The starting design was an antibody Fv of 239 residues, and it had no reliably modelled position on its target, the hypervirulence associated TUDOR domain-containing protein from Aspergillus. All structures and changes in binding described here came from computation, not measurement.

Target sequence, possibly a single domain of the protein: MTESQIPDSIVREGGTRPYVTPYLDKPKFHVGDQVYVVGPDGNLEGVFLVASVLAPDSCTLSDEYGNPAKGGTAIKVESLVAA

Starting design: VH: EVQLVESGGGLVQPGGSLRLSCAASGFTFSDAAMNWVRQAPGKGLEWVGEISDRVYGYTTHYAESVKGRFTISRDDSKNSLYLQMNSLKTEDTAVYYCARMNPYTIPPWLEELREWPWGQGTTVTVSS VL: DIVMTQTPLSLSVTPGQPASISCKSSQSLETLIGKTKLNWVLQKPGQSPQRLIYEVSNRDSGVPDRFSGSGSGTDFTLKISRVEAEDVGVYYCMQSFNYYTFGQGTKLEIK

The two are predicted to dock like this:
């Protein structure tokens, strides 16, 4: 029994239930994607490559030669924009 | 407005030592990898070596022809690049250029960083 | 270690005629983002070197459009569509993929 509280862009199933978690967090970026890092002041830095995806919301980066960028630290995807 | 000015060239005997300097201005020196390139009389350009910036730990890399004899260093507080040349040989006779070069793809909004400025060179003559 | 080989090593051209310089690298110069790190550098008589072209085909600021670069893989070409007296000097191809290596140079003269 599913009741729709979900906006038109989100639909549901059997029984009737809303829940917003059918959107499994998909990674925004994939290994090899070109990105820029948005700094705290809004300046863009790059170009970098996504070197690994640690979680849907975090990655590590490399430079265009494959060397670790940013010391190999985990970077939140909210700090990244597609190149 | 970017300037690189080399100095310290001169005449030296084989086996001697010489230290070259390069004074930089018009850019943030500590953010730039710096290079030495040389040119023997009547010959082509030869890359000598590079020193990385502060973020990459000032690591150095040298052409095989000078490895073990030449040492690149920098002093970011003085905007200066150095080349210490030891055990000099007659084939080290050349004009030595200081250059800001980097291997990265530069995005359109940072186009000024794409430029590779070179100094005017300083002449080293190794002769008996 | 990347070897850069230029041909010809010397070129004498009538003003207004085209010129072409070939450069071969001993390995690929392509990075993970698909950019090929092949550059052309000119040294005019009595001057410091200056880069003309980066990443195979991009002209630096102030470089006339009669200069064009092309190539792929390990084979690259610099063309001057119409040589002028100011174009005299030595042209180097140069890789910037693994540190830096210059070709032997091609001396361009006007006849």
């Amino acid at each position: 029994m599913t009741e729709s509280q979900i906006p038109d862009s989100i639909v549901r199933e059997g029984g009737t239930r809303p829940y917003v978690t059918p959107y499994l967090d998909k990674p925004k970026f994939h290994v090899g994607d070109q990105v820029y890092v948005v700094g705290p002041d809004g300046n863009l830095e790059g170009v970098f490559l996504v070197a690994s995806v640690l979680a849907p919301d975090s990655c590590t980066l490399s430079d265009e030669y494959g060397n670790p960028a940013k010391g190999g630290t985990a970077i939140k995807v909210e700090s990244l924009v597609a190149a | 407005e970017v300037q690189l000015v080399e100095s310290g060239g001169g005449l030296v005997q084989p086996g001697g030592s010489l230290r070259l300097s390069c004074a930089a201005s018009g850019f943030t020196f500590s953010d730039a990898a710096m290079n030495w390139v040389r040119q023997a009389p009547g010959k082509g350009l030869e890359w000598v070596g590079e020193i990385s910036d502060r973020v990459y730990g000032y690591t150095t890399h040298y052409a095989e022809s000078v490895k073990g004899r030449f040492t690149i260093s920098r002093d970011d507080s003085k905007n200066s690049l150095y080349l210490q040349m030891n055990s000099l040989k007659t084939e080290d006779t050349a004009v030595y250029y200081c250059a800001r070069m980097n291997p990265y793809t530069i995005p359109p909004w940072l186009e000024e960083l794409r430029e590779w400025p070179w100094g005017q060179g300083t002449t080293v003559t190794v002769s008996s | 270690d990347i070897v850069m080989t230029q041909t010809p090593l010397s070129l004498s051209v009538t003003p207004g005629q085209p010129a072409s310089i070939s450069c071969k690298s001993s390995q690929s110069l392509e990075t993970l983002i698909g950019k090929t790190k092949l550059n052309w550098v000119l040294q005019k008589p009595g001057q410091s070197p200056q880069r003309l072209i980066y990443e195979v085909s991009n002209r630096d600021s102030g470089v006339p459009d009669r200069f064009s670069g092309s190539g792929s893989g390990t084979d690259f070409t610099l063309k001057i569509s119409r040589v002028e007296a100011e174009d005299v000097g030595v042209y180097y191809c140069m890789q910037s993929f693994n540190y830096y290596t210059f070709g032997q140079g091609t001396k361009l003269e006007i006849k």

Residues are numbered sequentially along each chain, not by an antibody scheme. Each design was made from the best one so far, the incumbent, and compared with it.

Light S96T gave a predicted loss. The swap added a methyl group beside a hydroxyl in CDR-L3, but neither version settled on the target, so there were no contacts to explain the result. The starting design remained the incumbent.

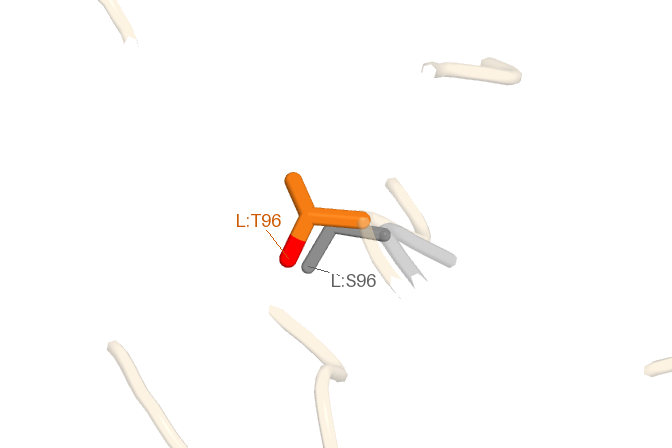
Light S96T, with no target residue near enough to draw; close-ups show the old side chain in gray, the new one in orange and any target residues in blue. In every panel, a dashed line is a polar contact in that particular model; the description keeps to bonds found in a majority of the models.

Heavy P103R brought a large predicted gain. The Fv now took up a well-defined position, with the new arginine in CDR-H3 lying against target Y65 and hydrogen bonding to it through the backbone. Proline restricts the backbone and lacks an amide hydrogen, so replacing it may have let the loop fit. A long, positive side chain may also have suited a tyrosine that follows the acidic target residues D63 and E64. This design became the incumbent.

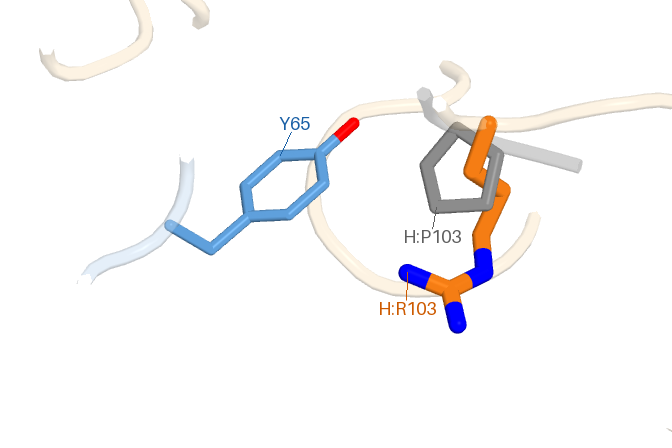
Heavy P103R beside target Y65.

Heavy Y56D + heavy Y104K + light I33L left predicted binding about the same. Heavy Y56 in CDR-H2 had rested on target F48, whereas the aspartate found no lasting partner. Heavy Y104 in CDR-H3 had hydrogen bonded to target D63 and lain along D63, E64 and Y65, but the lysine only grazed E64. In CDR-L1, leucine kept the contacts of light I33 with target Q34, L49 and E64 and added V47, although neighboring light L32 lost touch with target Y65. The new leucine may have offset the missing contacts, or those contacts may have mattered little. None of the swaps was kept.

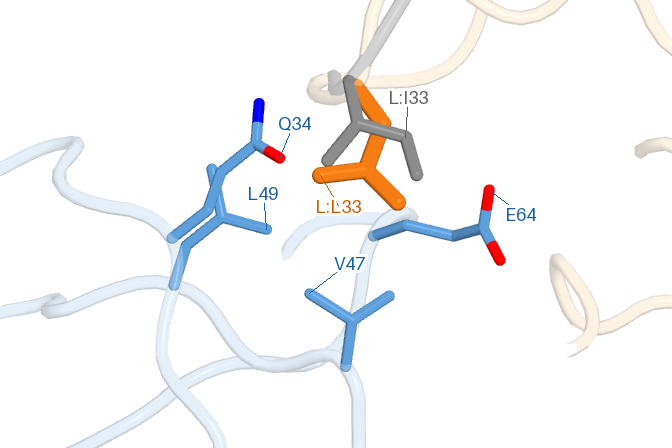
Light I33L among target Q34, V47, L49 and E64.

With light I33Q came a large predicted loss. The isoleucine had sat against target Q34, L49 and E64, and with glutamine there the Fv could no longer be placed reliably. Since leucine had been accommodated, the likely need was a hydrophobic side chain next to target L49. An amide is costly to bury unless it finds hydrogen-bond partners.

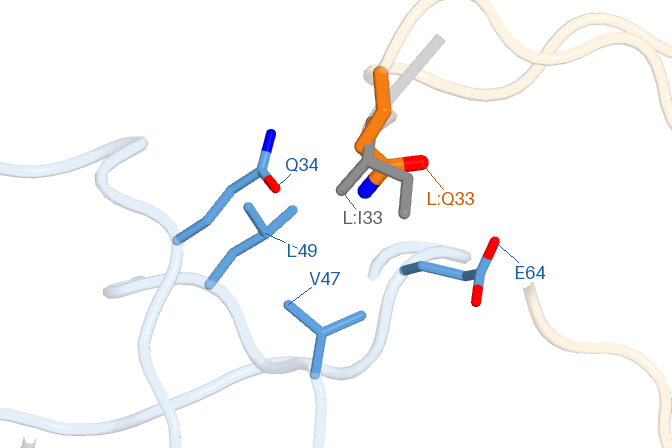
Light I33Q laid onto the incumbent's pose, with target Q34, V47, L49 and E64.

Heavy R54H + heavy W109I + light L32Y produced a large predicted loss. In the incumbent, heavy R54 in CDR-H2 formed a salt bridge with target E45, while heavy W109 in CDR-H3 leaned on target Y36 and L44 and hydrogen bonded to the L44 backbone. Light L32 touched target L49, E64 and Y65 and shared a backbone-to-backbone hydrogen bond with E64. The new design had no dependable binding position. A shorter, mostly neutral histidine would struggle to keep the salt bridge, and tyrosine might have crowded the leucine's site, but no single swap could be blamed.

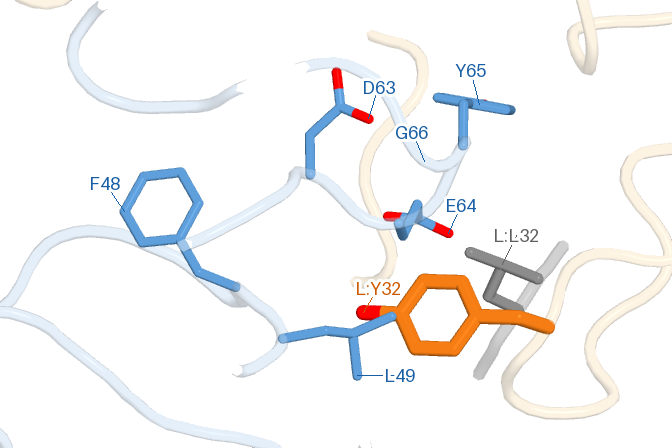
Light L32Y overlaid on the incumbent's pose, with target F48, L49 and D63 through G66.

For heavy Y56I + heavy Y104H + light F97R, the result was a large predicted loss. The Fv shifted on the target. Isoleucine at heavy 56 did not keep the contact with target F48, and histidine at heavy 104 held on to target Y65 but gave up D63 and E64. In CDR-L3, arginine lay against target Y65 as light F97 had. Both heavy tyrosines had been replaced earlier without a net cost, which cast some suspicion on light F97R, though the replacements differed and the swap was not isolated.

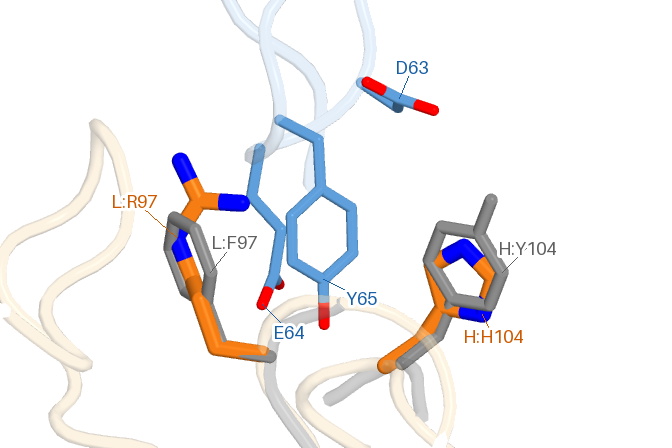
Heavy Y104H and light F97R near target D63, E64 and Y65, with the old binder laid onto the new pose.

Heavy Y56E + heavy M101L + heavy W109P led to a large predicted loss. Glutamate at heavy 56 gave up target F48, and proline at heavy 109 kept none of the tryptophan's contacts with target Y36 and L44. Heavy 101, in CDR-H3, made no consistent contact as either methionine or leucine. Shedding both aromatic side chains at once may have been too costly, or the swap at heavy 101 may have disturbed the loop from within.

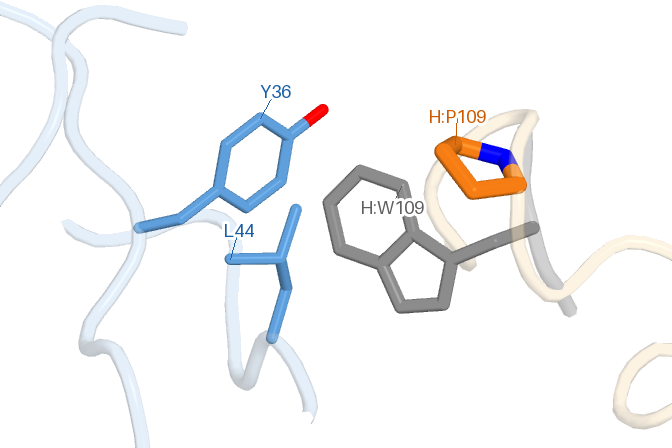
Heavy W109P beside target Y36 and L44.

Light I33S resulted in a large predicted loss. Serine is too small to cover the surface that isoleucine had occupied across target Q34, L49 and E64, and the Fv lost its defined placement. A long polar residue and a short one had now each fared badly alone, strengthening the inference that this position needed hydrophobic bulk.

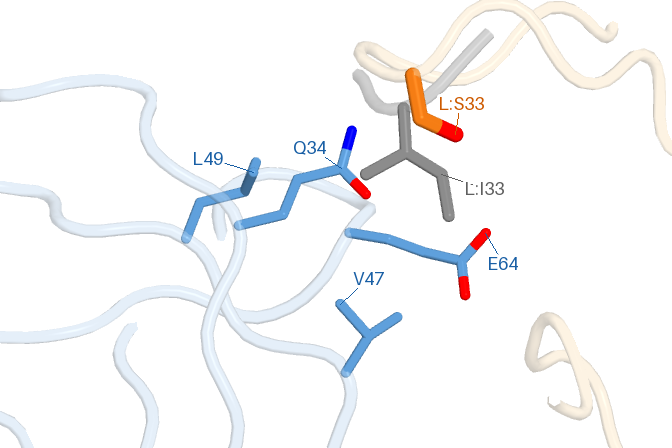
Light I33S superimposed on the incumbent's pose, with target Q34, V47, L49 and E64.

The design with heavy W109Y + light K37Y + light F97V showed a large predicted loss. No clear binding arrangement remained. Light K37 in CDR-L1 had formed a salt bridge with target E64, which a neutral tyrosine could not reproduce. Valine offered less surface than light F97 had presented to target Y65, and tyrosine at heavy 109 put a smaller ring where tryptophan had met target Y36 and L44. Any of these could have contributed.

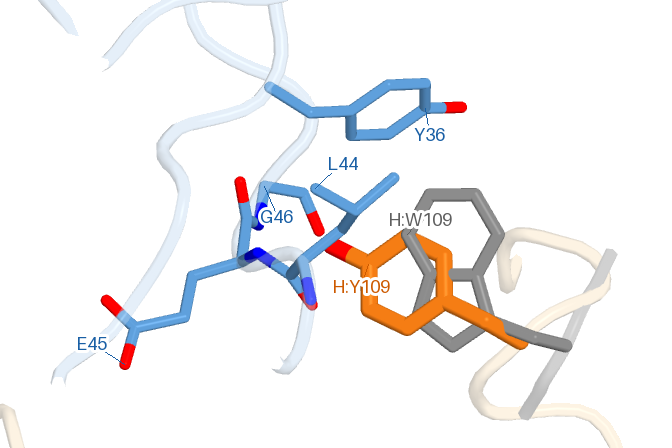
Heavy W109Y laid onto the incumbent's pose, with target Y36, L44, E45 and G46.

Heavy R103D caused a large predicted loss. The arginine had lain against target Y65, and with aspartate the Fv had no settled position. Aspartate is short, and its negative charge was probably unwelcome near a target loop carrying D63 and E64. Simply being rid of the original proline was evidently not enough.

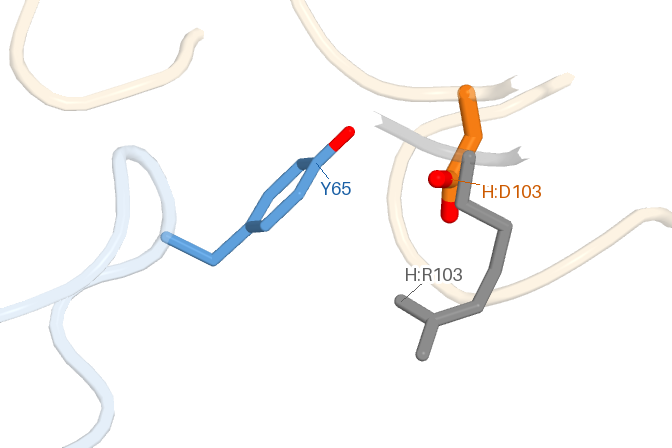
Heavy R103D with target Y65.

Heavy A33P + heavy W109P + light I33L made no appreciable difference to predicted binding. Heavy 33 in CDR-H1 had no lasting contact before or after. Proline at heavy 109 again abandoned target Y36 and L44, while leucine at light 33 again added target V47 and light L32 again lost target Y65. The tryptophan was therefore dispensable in this combination, perhaps because the leucine compensated. The incumbent stayed.

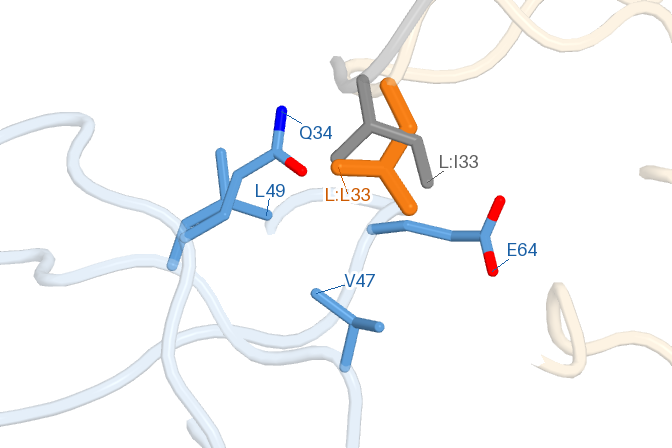
Light I33L with target Q34, V47, L49 and E64.

Heavy R103A came out as a large predicted loss. Alanine preserved the backbone hydrogen bond to target Y65 but lost the packing against it. This pointed to the arginine side chain itself, since even a neutral replacement that kept the hydrogen bond fell well short. Its reach, its charge or both may have mattered, although it made no salt bridge with the target in the model.

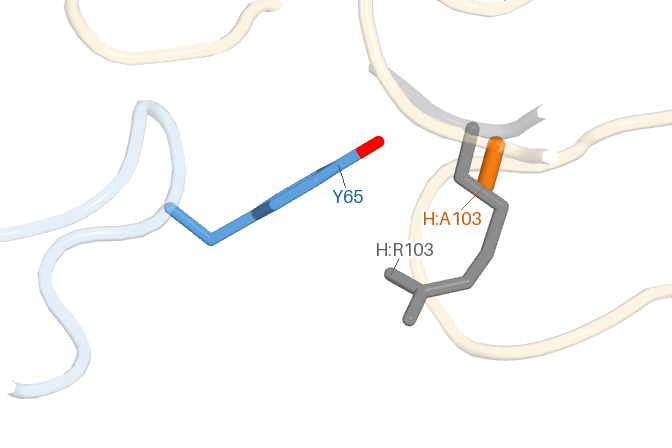
Heavy R103A next to target Y65.

Heavy Y104W + light L32I + light F97V gave a large predicted loss. The Fv could not be positioned with confidence. All the replaced residues had touched target Y65, with heavy Y104 also hydrogen bonding to target D63 and light L32 to the target E64 backbone. A bigger ring and two beta-branched side chains probably spoiled the fit around that loop, though their effects could not be separated.

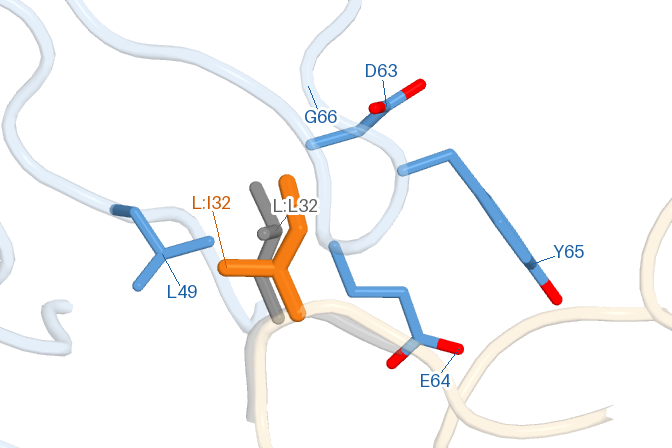
Light L32I with target L49, D63, E64, Y65 and G66.

Light F97I registered a predicted loss. Isoleucine still touched target Y65, so the contacts alone did not explain it. A flat aromatic ring plausibly matched the tyrosine better than a branched aliphatic group did, consistent with the predicted losses in designs carrying arginine or valine here.

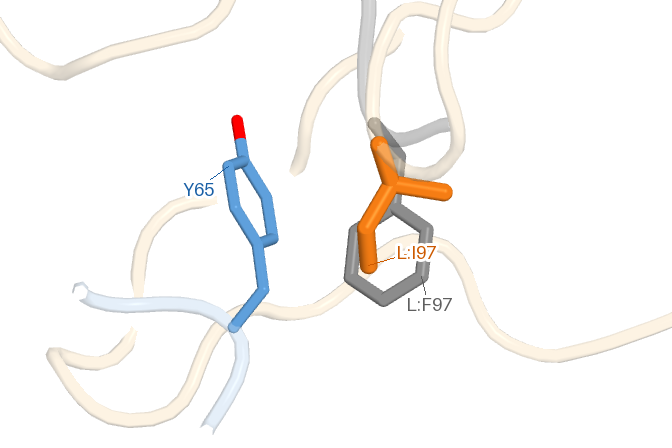
Light F97I beside target Y65.

Heavy N102S + heavy E112D + heavy E115K yielded a predicted gain. None of these CDR-H3 positions held a steady contact with the target before or after, so direct contacts did not account for it. The swaps may have adjusted the loop's shape, and the more positive net charge may have suited the acidic site. All three were carried forward together in the new incumbent.

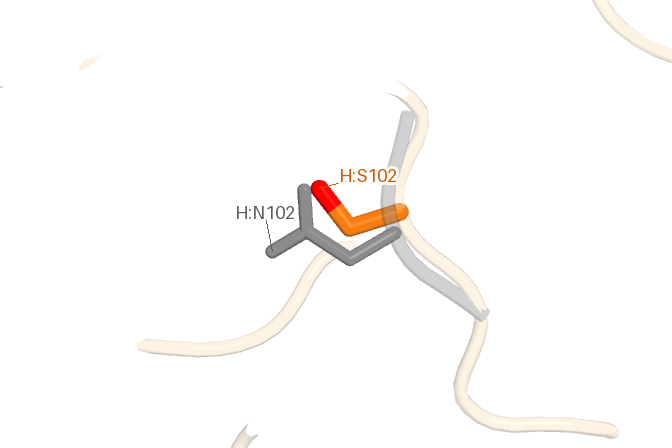
Heavy N102S, with no target residue close enough to be shown.

The best design overall thus carried heavy N102S + heavy P103R + heavy E112D + heavy E115K, with the light chain unchanged. It showed a large predicted gain over the start and had a confidently modelled interface.

Final design: VH: EVQLVESGGGLVQPGGSLRLSCAASGFTFSDAAMNWVRQAPGKGLEWVGEISDRVYGYTTHYAESVKGRFTISRDDSKNSLYLQMNSLKTEDTAVYYCARMSRYTIPPWLEDLRKWPWGQGTTVTVSS VL: DIVMTQTPLSLSVTPGQPASISCKSSQSLETLIGKTKLNWVLQKPGQSPQRLIYEVSNRDSGVPDRFSGSGSGTDFTLKISRVEAEDVGVYYCMQSFNYYTFGQGTKLEIK

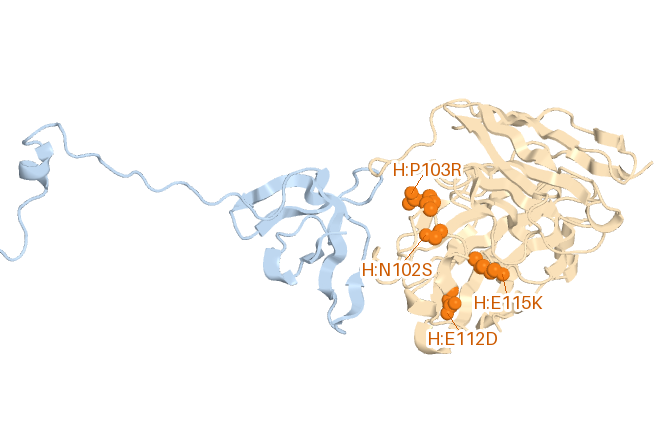
The whole final complex, with the target in pale blue, the binder in pale orange and side chains that differ from the start as orange spheres.

The predictions favored a binder that surrounded the target loop at D63, E64 and Y65. Single swaps gave the firmest guidance: a long, positive arginine at heavy 103 and an aromatic phenylalanine at light 97, both against target Y65, and a hydrophobic residue at light 33 against target L49. Target E64 was held by a salt bridge from light K37 and hydrogen bonds from heavy T105, light T31 and the light L32 backbone. Heavy Y104 hydrogen bonded to target D63, and the light S96 backbone to target Y65. On the neighboring strands, heavy R54 and V55 met target E45, heavy Y56 met target F48, and heavy P107 and W109 met target Y36, with the tryptophan also reaching L44. Heavy Y56, Y104 and W109 were replaced without a net cost only in designs that also carried light I33L.

The predictions disfavored proline, alanine or aspartate at heavy 103, polar residues at light 33 and loss of the ring at light 97. Changing several contact residues at once never produced a predicted gain, whereas one set of CDR-H3 swaps outside the direct contacts did.